# Substitutions in an antibody Fv against Paraglomus 2216_t:CDS:1

The target, 2216_t:CDS:1 from Paraglomus (possibly a single domain): MTSFSKEEDERIIELVKKYKHDYKKIAAVMRNSRNAKQLRERYTNHLADGIKLGEFTPEEEKTFWKLFHLHNSARSRWKLIADEMEGRTALQVRNYYYNYQRKSARRIKKQMGLATILN

The starting Fv, with each chain numbered sequentially: VH: EVQLVESGGGLVQPGGSLRLSCAASGFSVSLYIIHWVRQAPGKGLEWVGALFAVLPPKYNSNLKSRFTISRDTSKNTVYLQMNSLRAEDTAVYYCARLPLRASDSDREYWGQGTLVTVSS VL: DIQMTQSPSSLSASVGDRVTITCRASESVSYYLSWYQQKPGKAPKLLIYNAYSLQSGVPSRFSGSGSGTDFTLTISSLQPEDFATYYCKQDYSYPLTFGQGTKVEIK

The two are predicted to dock like this:
């Protein structure tokens, strides 16, 4: 599955307005390059009005970590956190966490690699 | 089972104060957004405010100077403190557990309401 | 603050009728719009969320449409239990706001 391009996103926004969220029709108009589910998920998670773009602000990061430590269940954790982070989706919240974990793992691996070289 | 039960309503004079309680069972009030919604007799629904797990409470713009939402986690209870009451505050007050934006896995839970009457 | 205006304020209808209620926002709320049903002496019941999504347990005769500022609730074939007051609520931003309500009465 390829990522959505800026041009694709702009087309989706235009077509959602024109066809009033009929994602089956939008998929057909886009020559079925994406199915209706993919288009709905892209729009609702990334493109709809009121979704903030860009990385978490320092204040958002503070709020995220407070909520993360309160919600120790994985089942609904991201949705519950997103409900208190206006303009952020559960997917954005989840992606923030896993990107944080990935960056932390890379930093630890780099540090271990340096330690191995020096020993 | 998730339940919310409001209490503390009654008759109060203009200028008076009253504290409503929303006792929750089946979940922790410290983990969910709890809303207050009111309805004057024969009128529509009006959002009063919400208490968050982490964020500061938010209020209806016209009520924020007189109303305060808080909780006592040891009693699993949310409060609505109403001050400087006026006749137009006469209403049934509901507490509710509402997500900001629902999904197919979310349910809303509402209490039965408690009547506040502000009258001389 | 986002103002929500419902139309009509009331209507009379017979069992079997198609009923349409509209809700207009003073500024875009995207598709973050909920519809509620309320019967006398009861708390509101969520019918539709995200403008078109049917809440679990709600009959399929209820449907919602719209985005931006203009939204519609439709009851395709009115049943006796559908005589109630209906409210829209925007979920786009705080403070949350309701429409003034639409009372559906027996003709």
């Amino acid at each position: 599955m390829t990522s959505f391009s800026k041009e694709e996103d702009e087309r989706i926004i235009e077509l959602v307005k024109k066809y009033k969220h009929d994602y089956k029709k939008i998929a057909a108009v886009m020559r079925n390059s994406r199915n209706a589910k993919q288009l709905r998920e892209r729009y609702t998670n990334h493109l709809a009005d009121g979704i903030k773009l860009g990385e978490f602000t320092p204040e958002e990061e503070k709020t995220f970590w407070k909520l993360f430590h309160l919600h120790n269940s994985a089942r609904s954790r991201w949705k519950l956190i997103a409900d208190e982070m206006e303009g952020r989706t559960a997917l954005q919240v989840r992606n923030y966490y896993y990107n944080y974990q990935r960056k932390s793992a890379r930093r630890i691996k780099k540090q271990m690699g340096l330690a191995t070289i020096l020993n | 089972e998730v339940q919310l039960v409001e209490s503390g309503g009654g008759l109060v004079q203009p200028g008076g104060s009253l504290r409503l309680s929303c006792a929750a069972s089946g979940f922790s009030v410290s983990l969910y957004i709890i809303h207050w919604v009111r309805q004057a007799p024969g009128k529509g629904l009006e959002w009063v405010g919400a208490l968050f797990a982490v964020l500061p409470p938010k209020y209806n713009s016209n009520l924020k100077s007189r109303f305060t939402i808080s909780r006592d986690t040891s009693k699993n209870t949310v409060y609505l403190q109403m001050n400087s009451l006026r006749a137009e505050d006469t209403a049934v007050y509901y507490c509710a557990r509402l997500p900001l934006r629902a999904s197919d896995s979310d349910r809303e839970y509402w209490g039965q309401g408690t009547l506040v009457t502000v009258s001389s | 603050d986002i103002q929500m205006t419902q139309s009509p304020s009331s209507l009379s209808a017979s069992v079997g009728d198609r009923v349409t209620i509209t809700c207009r926002a003073s500024e875009s709320v995207s598709y973050y719009l909920s519809w509620y049903q309320q019967k006398p002496g009861k708390a509101p019941k969520l019918l539709i969320y995200n403008a078109y999504s049917l809440q679990s347990g709600v009959p399929s005769r209820f449907s919602g449409s719209g985005s931006g500022t203009d939204f519609t609730l439709t009851i395709s074939s009115l049943q006796p239990e559908d005589f109630a007051t209906y409210y829209c609520k925007q979920d786009y931003s705080y403070p949350l706001t309701f429409g003034q309500g639409t009372k559906v009465e027996i003709k």

All structures and binding effects here were computed, and none has been tested experimentally.

## VH L31F/I33V/F52Y/P99V

VH Leu31 rested against target Leu70 and His71, Ile33 against Asp83 and Glu84, and Phe52 against Glu84, while Pro99 grazed Lys79 and Asp83. Substituting all four likely made a far poorer binder than the parent sequence. The mutant could not be placed reliably on the target, and no single substitution could be blamed.

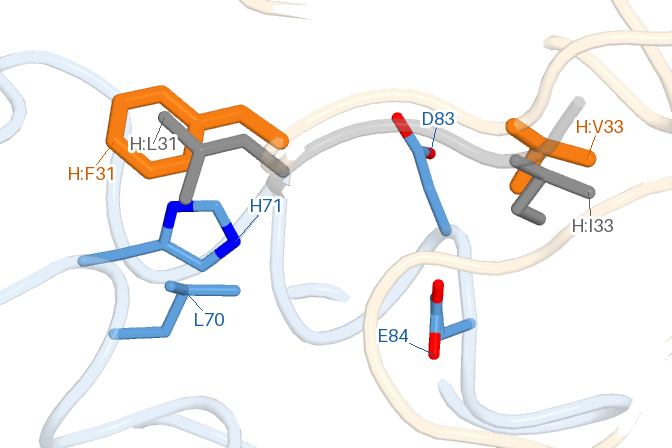
VH L31F and I33V near target Leu70, His71, Asp83 and Glu84, with old side chains gray, new ones orange and target residues blue. Here and below, any dashes link polar atoms that lie close in one sampled model; the text follows the consensus of the predictions, so the two can differ.

## VH L55Y

VH Leu55, in CDR-H2, lay against target Glu84 and hydrogen-bonded to it through the backbone. The L55Y mutant was expected to bind far less tightly than the parent sequence. No dependable complex emerged, perhaps because the bulky ring could not fit beside Glu84.

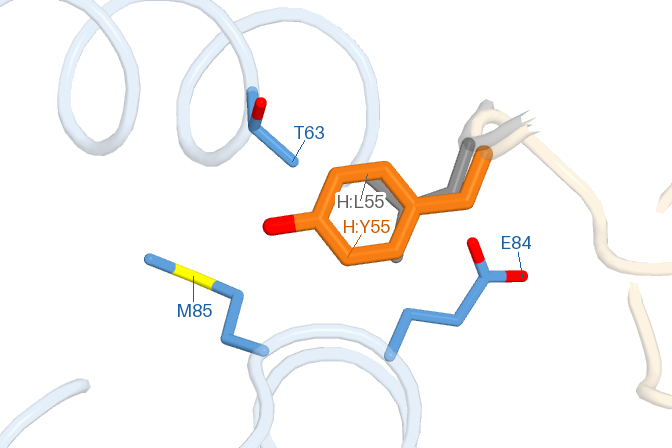
VH L55Y with target Thr63, Glu84 and Met85.

## VH I33N

VH Ile33, in CDR-H1, leaned on target Asp83 and Glu84. With I33N in place, predicted engagement was much worse than for the parent sequence. The binding position became uncertain. Even acidic residues have nonpolar carbons to pack against, and isoleucine may have covered these better than polar asparagine could.

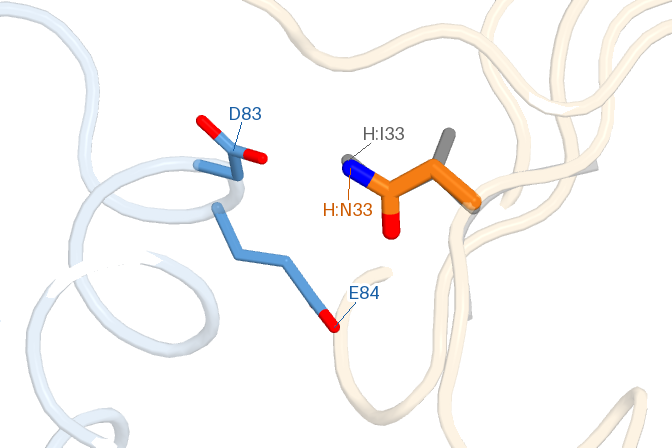
VH I33N with target Asp83 and Glu84.

## VH S103T/D106E and VL Y32F/Y94D

VH Asp106 formed a salt bridge with target Lys79, which Ser103 skimmed. VL Tyr32 brushed target Ala48, Asp49 and Ile51, and Tyr94 brushed Glu86. This combination was likely a much weaker binder than the parent sequence, and it yielded no trustworthy complex. Putting aspartate near Glu86 may have caused repulsion, though its effect was not isolated.

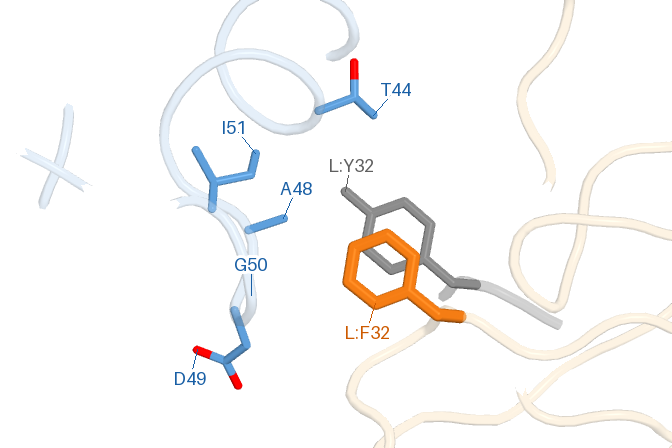
VL Y32F with target Thr44, Ala48, Asp49, Gly50 and Ile51.

## VL Y31I

VL Tyr31, in CDR-L1, spread across target His21, Tyr43, Thr44 and Ala48. The Y31I mutant was predicted to bind more tightly and became the parent sequence. Isoleucine touched only Thr44 and Ala48, and VL Tyr52 lost its hydrogen bond to His21. These losses did not explain the gain, although a compact side chain may have sat more comfortably on this helical surface.

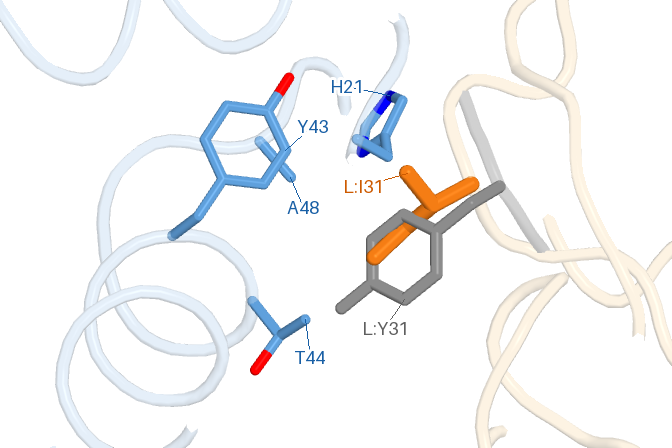
VL Y31I with target His21, Tyr43, Thr44 and Ala48.

## VH L100G

VH Leu100, in CDR-H3, pressed against target Asp83. With L100G in place, the target was engaged better in the model, and this mutant became the parent sequence. Gly100 made a backbone hydrogen bond to Asp83. Removing the side chain probably let the loop move close enough to form it.

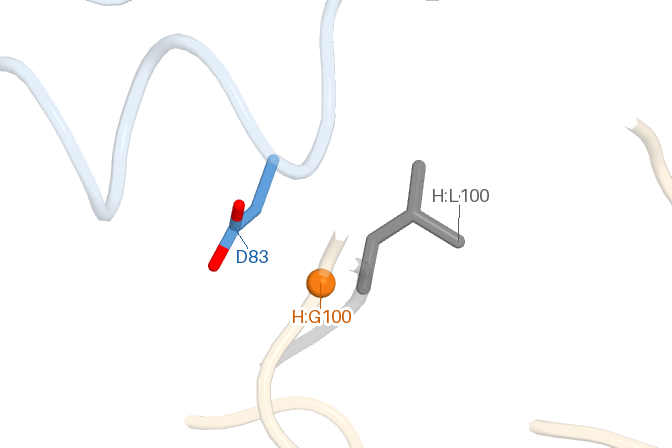
VH L100G with target Asp83.

## VH F52Y/A53V/D104S and VL Y94R

VH Phe52 lay against target Glu84, and the Ala53 backbone hydrogen-bonded to that same residue. Neither VH Asp104 nor VL Tyr94 had a lasting contact. Together, the substitutions likely made a better binder, and all were carried into the parent sequence.

VH Tyr52 stayed against Glu84 and Ser104 stayed clear of the target, while Val53 kept the backbone bond and added packing with Leu67 and Glu84. VL Arg94 hydrogen-bonded to the backbone of target Asp83 and Glu84, and met Glu86 through packing and its own backbone. VH Leu55 also reached target Thr63, and Ser103 settled against Lys79. Extra nonpolar contact and a positive charge plausibly suited this acidic helix end, but the credit belonged to the group.

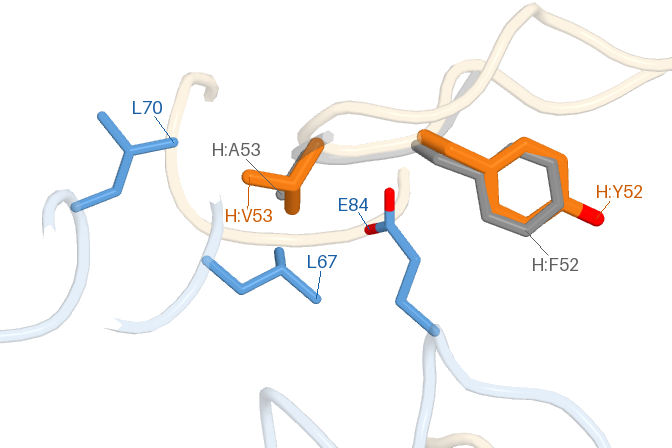
VH A53V and F52Y with target Leu67, Leu70 and Glu84.

## VH I33L/S103W and VL Y32F/Y52R

VH Ile33 sat against target Asp83 and Glu84, while Ser103 touched Lys79 and hydrogen-bonded to Asp83 through side chain and backbone. VL Tyr32 grazed target Thr44, Ala48, Asp49 and Ile51, and Tyr52 rested on His21. The mutant was expected to bind less tightly than the parent sequence.

VH Trp103 covered target Ser76, Lys79, Leu80 and Asp83, VL Phe32 met Ala48, and VL Arg52 hydrogen-bonded to His21. However, VH Leu33 hardly reached its partners, the VH Asp106 salt bridge broke, and VL Arg94 lost its bond to Asp83. These losses may have outweighed the additions, which included a salt bridge from VH Lys58 to target Glu86.

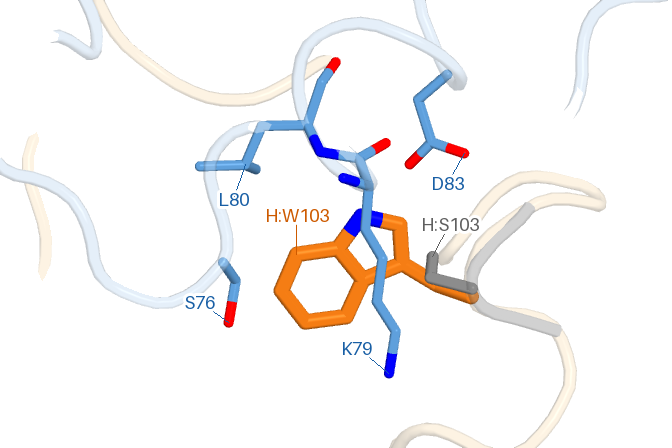
VH S103W with target Ser76, Lys79, Leu80 and Asp83.

## VL S93R

VL Ser93, in CDR-L3, had only glancing contact with target Glu86. With S93R in place, modeled engagement matched that of the parent sequence, which was retained. Arg93 remained just as peripheral, probably too poorly placed to use its charge. VL Arg94 gained a salt bridge to Glu86 and VH Leu31 a backbone bond to target His71, with no evident benefit.

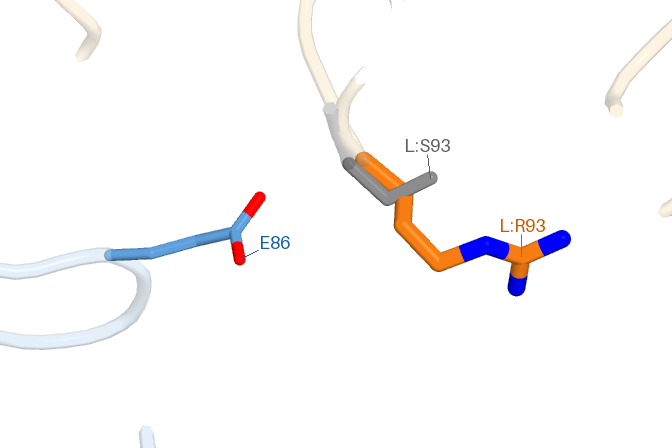
VL S93R with target Glu86.

## VH L31K/V54N/G100R/A102I

VH Leu31 contacted target Leu70 and His71, Val54 contacted Lys66 and Leu67, and Ala102 contacted Lys79 and Ala82. Backbone hydrogen bonds tied Val54 to Glu84, and Gly100 and Ala102 to Asp83. This set likely gave a far poorer binder than the parent sequence, with no credible placement on the target. Polar residues at nonpolar contacts and crowding in CDR-H3 were both possible causes.

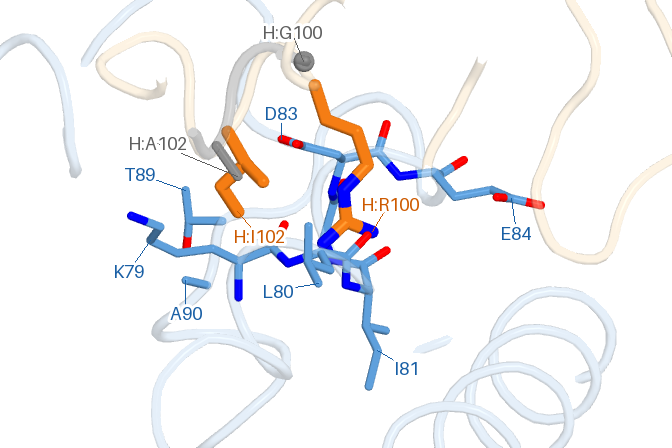
VH A102I and G100R, overlaid on the parent complex, near target Lys79, Ala82, Asp83 and Glu84.

## VH V53P/A102Y/D106L and VL Y32F

VH Val53 packed with target Leu67 and bonded to Glu84, Ala102 nestled against Lys79 and Ala82, and Asp106 paired with Lys79. VL Tyr32 lightly touched the region around target Ala48. The mutant was predicted to bind much less tightly than the parent sequence.

VH Pro53, lacking an amide hydrogen, lost the Glu84 bond, and it no longer reached Leu67. Tyr102 kept its backbone bond to Asp83 but shifted to Thr89, and Leu106 traded the salt bridge for contact with Ser76. VL Phe32 met target Thr44, while VH Arg101 lost a bond to Gly50. Several weakened anchors probably shared the blame.

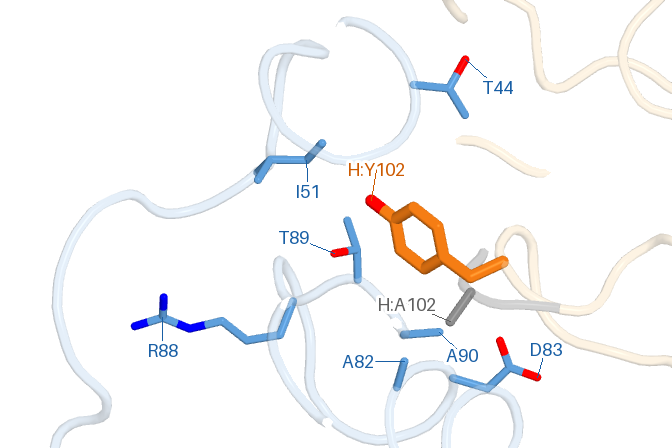
VH A102Y with target residues including Ala82, Asp83, Arg88 and Thr89.

## VL Y52I

VL Tyr52, in CDR-L2, rested on target His21. With Y52I in place, predicted engagement was about as good as for the parent sequence, which stayed unchanged. Isoleucine contacted target Tyr23 instead, and VL Arg94 lost its bond to Asp83. One modest packing contact seemed able to replace another here.

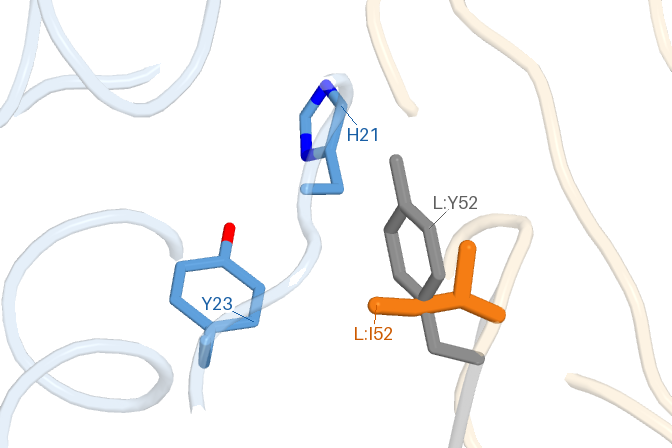
VL Y52I with target His21 and Tyr23.

## VH R101V

VH Arg101 reached from CDR-H3 to hydrogen-bond with the backbone of target Gly50. R101V likely made a poorer binder than the parent sequence. Valine only grazed Ile51 and Asp83, and VH Ala102 slipped off Lys79, although VH Lys58 gained a salt bridge to Glu86. Arginine's length and hydrogen-bond donors may have helped hold the loop in place.

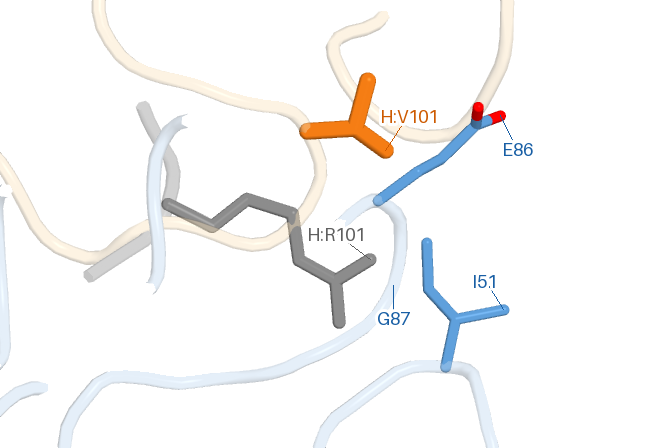
VH R101V, with the parent overlaid on the mutant complex, near target Ile51, Glu86 and Gly87.

## VH L55N

VH Leu55 touched target Thr63 and Glu84, with a backbone bond to the latter. The L55N mutant was expected to bind about as well as the parent sequence and was not adopted. Asparagine kept that bond and added hydrogen bonds to Glu84, but left Thr63, while VL Arg94 lost its Asp83 bond. The trade appeared even, suggesting that size mattered more than polarity at a position where tyrosine had fared badly.

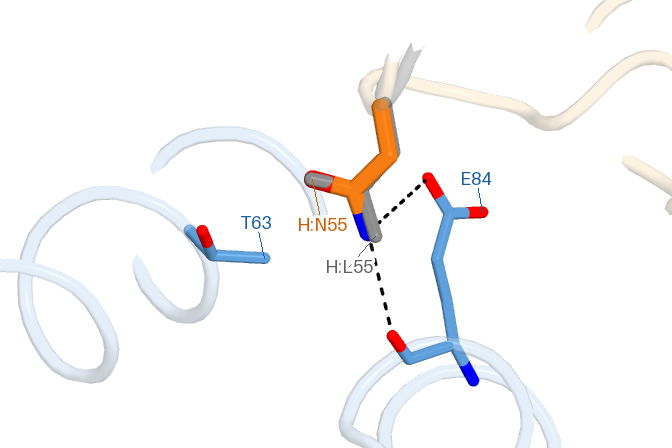
VH L55N with target Thr63 and Glu84.

## VH G100K

VH Gly100 contacted target Asp83 through its backbone. With G100K in place, modeled engagement was worse than for the parent sequence. Lysine kept that bond and added others to the backbone of target Ala82, Met85 and Arg88. Yet VH Arg101 lost Gly50, Ala102 lost Lys79 and Ala82, and Asp106 came close to the like-charged Asp83. As with leucine, a side chain here probably displaced the loop.

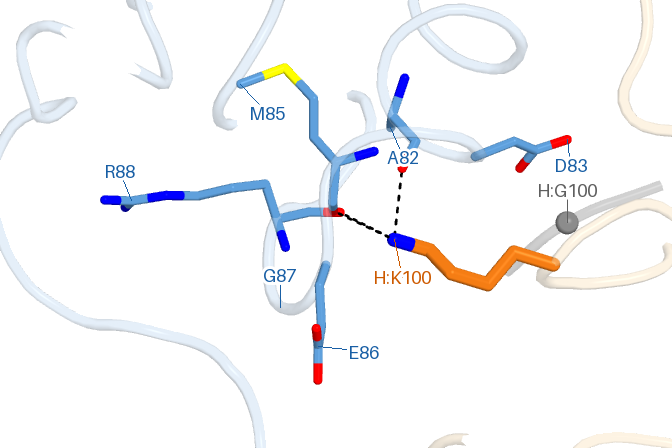
VH G100K with target Ala82, Asp83, Met85 and Arg88.

## The final design

The best design carried VH F52Y/A53V/L100G/D104S and VL Y31I/Y94R. It was predicted to bind far better than the starting Fv, with moderate confidence in the modeled interface.

Its sequence: VH: EVQLVESGGGLVQPGGSLRLSCAASGFSVSLYIIHWVRQAPGKGLEWVGALYVVLPPKYNSNLKSRFTISRDTSKNTVYLQMNSLRAEDTAVYYCARLPGRASSSDREYWGQGTLVTVSS VL: DIQMTQSPSSLSASVGDRVTITCRASESVSIYLSWYQQKPGKAPKLLIYNAYSLQSGVPSRFSGSGSGTDFTLTISSLQPEDFATYYCKQDYSRPLTFGQGTKVEIK

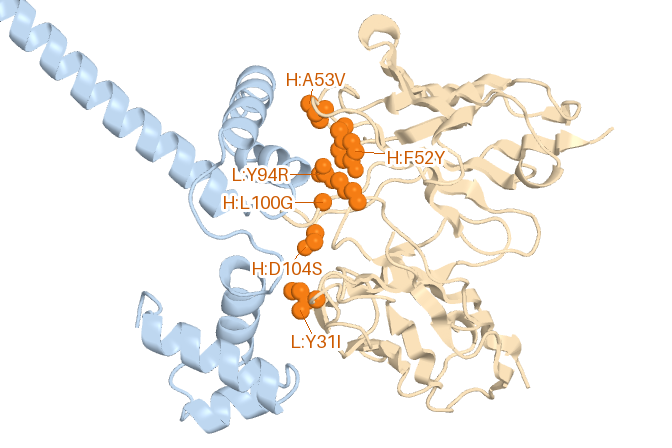
The final complex, with the target pale blue, the binder pale orange and the substituted side chains as orange spheres.

## What this target wants from a binder

The predictions favored an interface centered on target Asp83 and Glu84, held largely by the binder's backbone: VH 53 to 55 on Glu84, and VH 100, 102 and 103 on Asp83. That arrangement worked best with glycine at VH 100, and the best design kept small residues at 102 and 103. Around it, the models favored isoleucine at VH 33, arginine at VH 101 to reach target Gly50, and compact isoleucine at VL 31 against Thr44 and Ala48.

Other features were supported only in combination: nonpolar VH Leu31, Val53 and Val54 along the target helix bearing Leu67 and Leu70, VH Asp106 opposite Lys79, and VL Arg94 beside Glu86. VL 52 and 93 tolerated the substitutions tried, and VH 55 accepted leucine or asparagine.

The predictions argued against tyrosine at VH 55, asparagine at VH 33, valine at VH 101 and long side chains at VH 100. Added contacts did not pay off when they came at the cost of CDR-H3's existing hold on the target.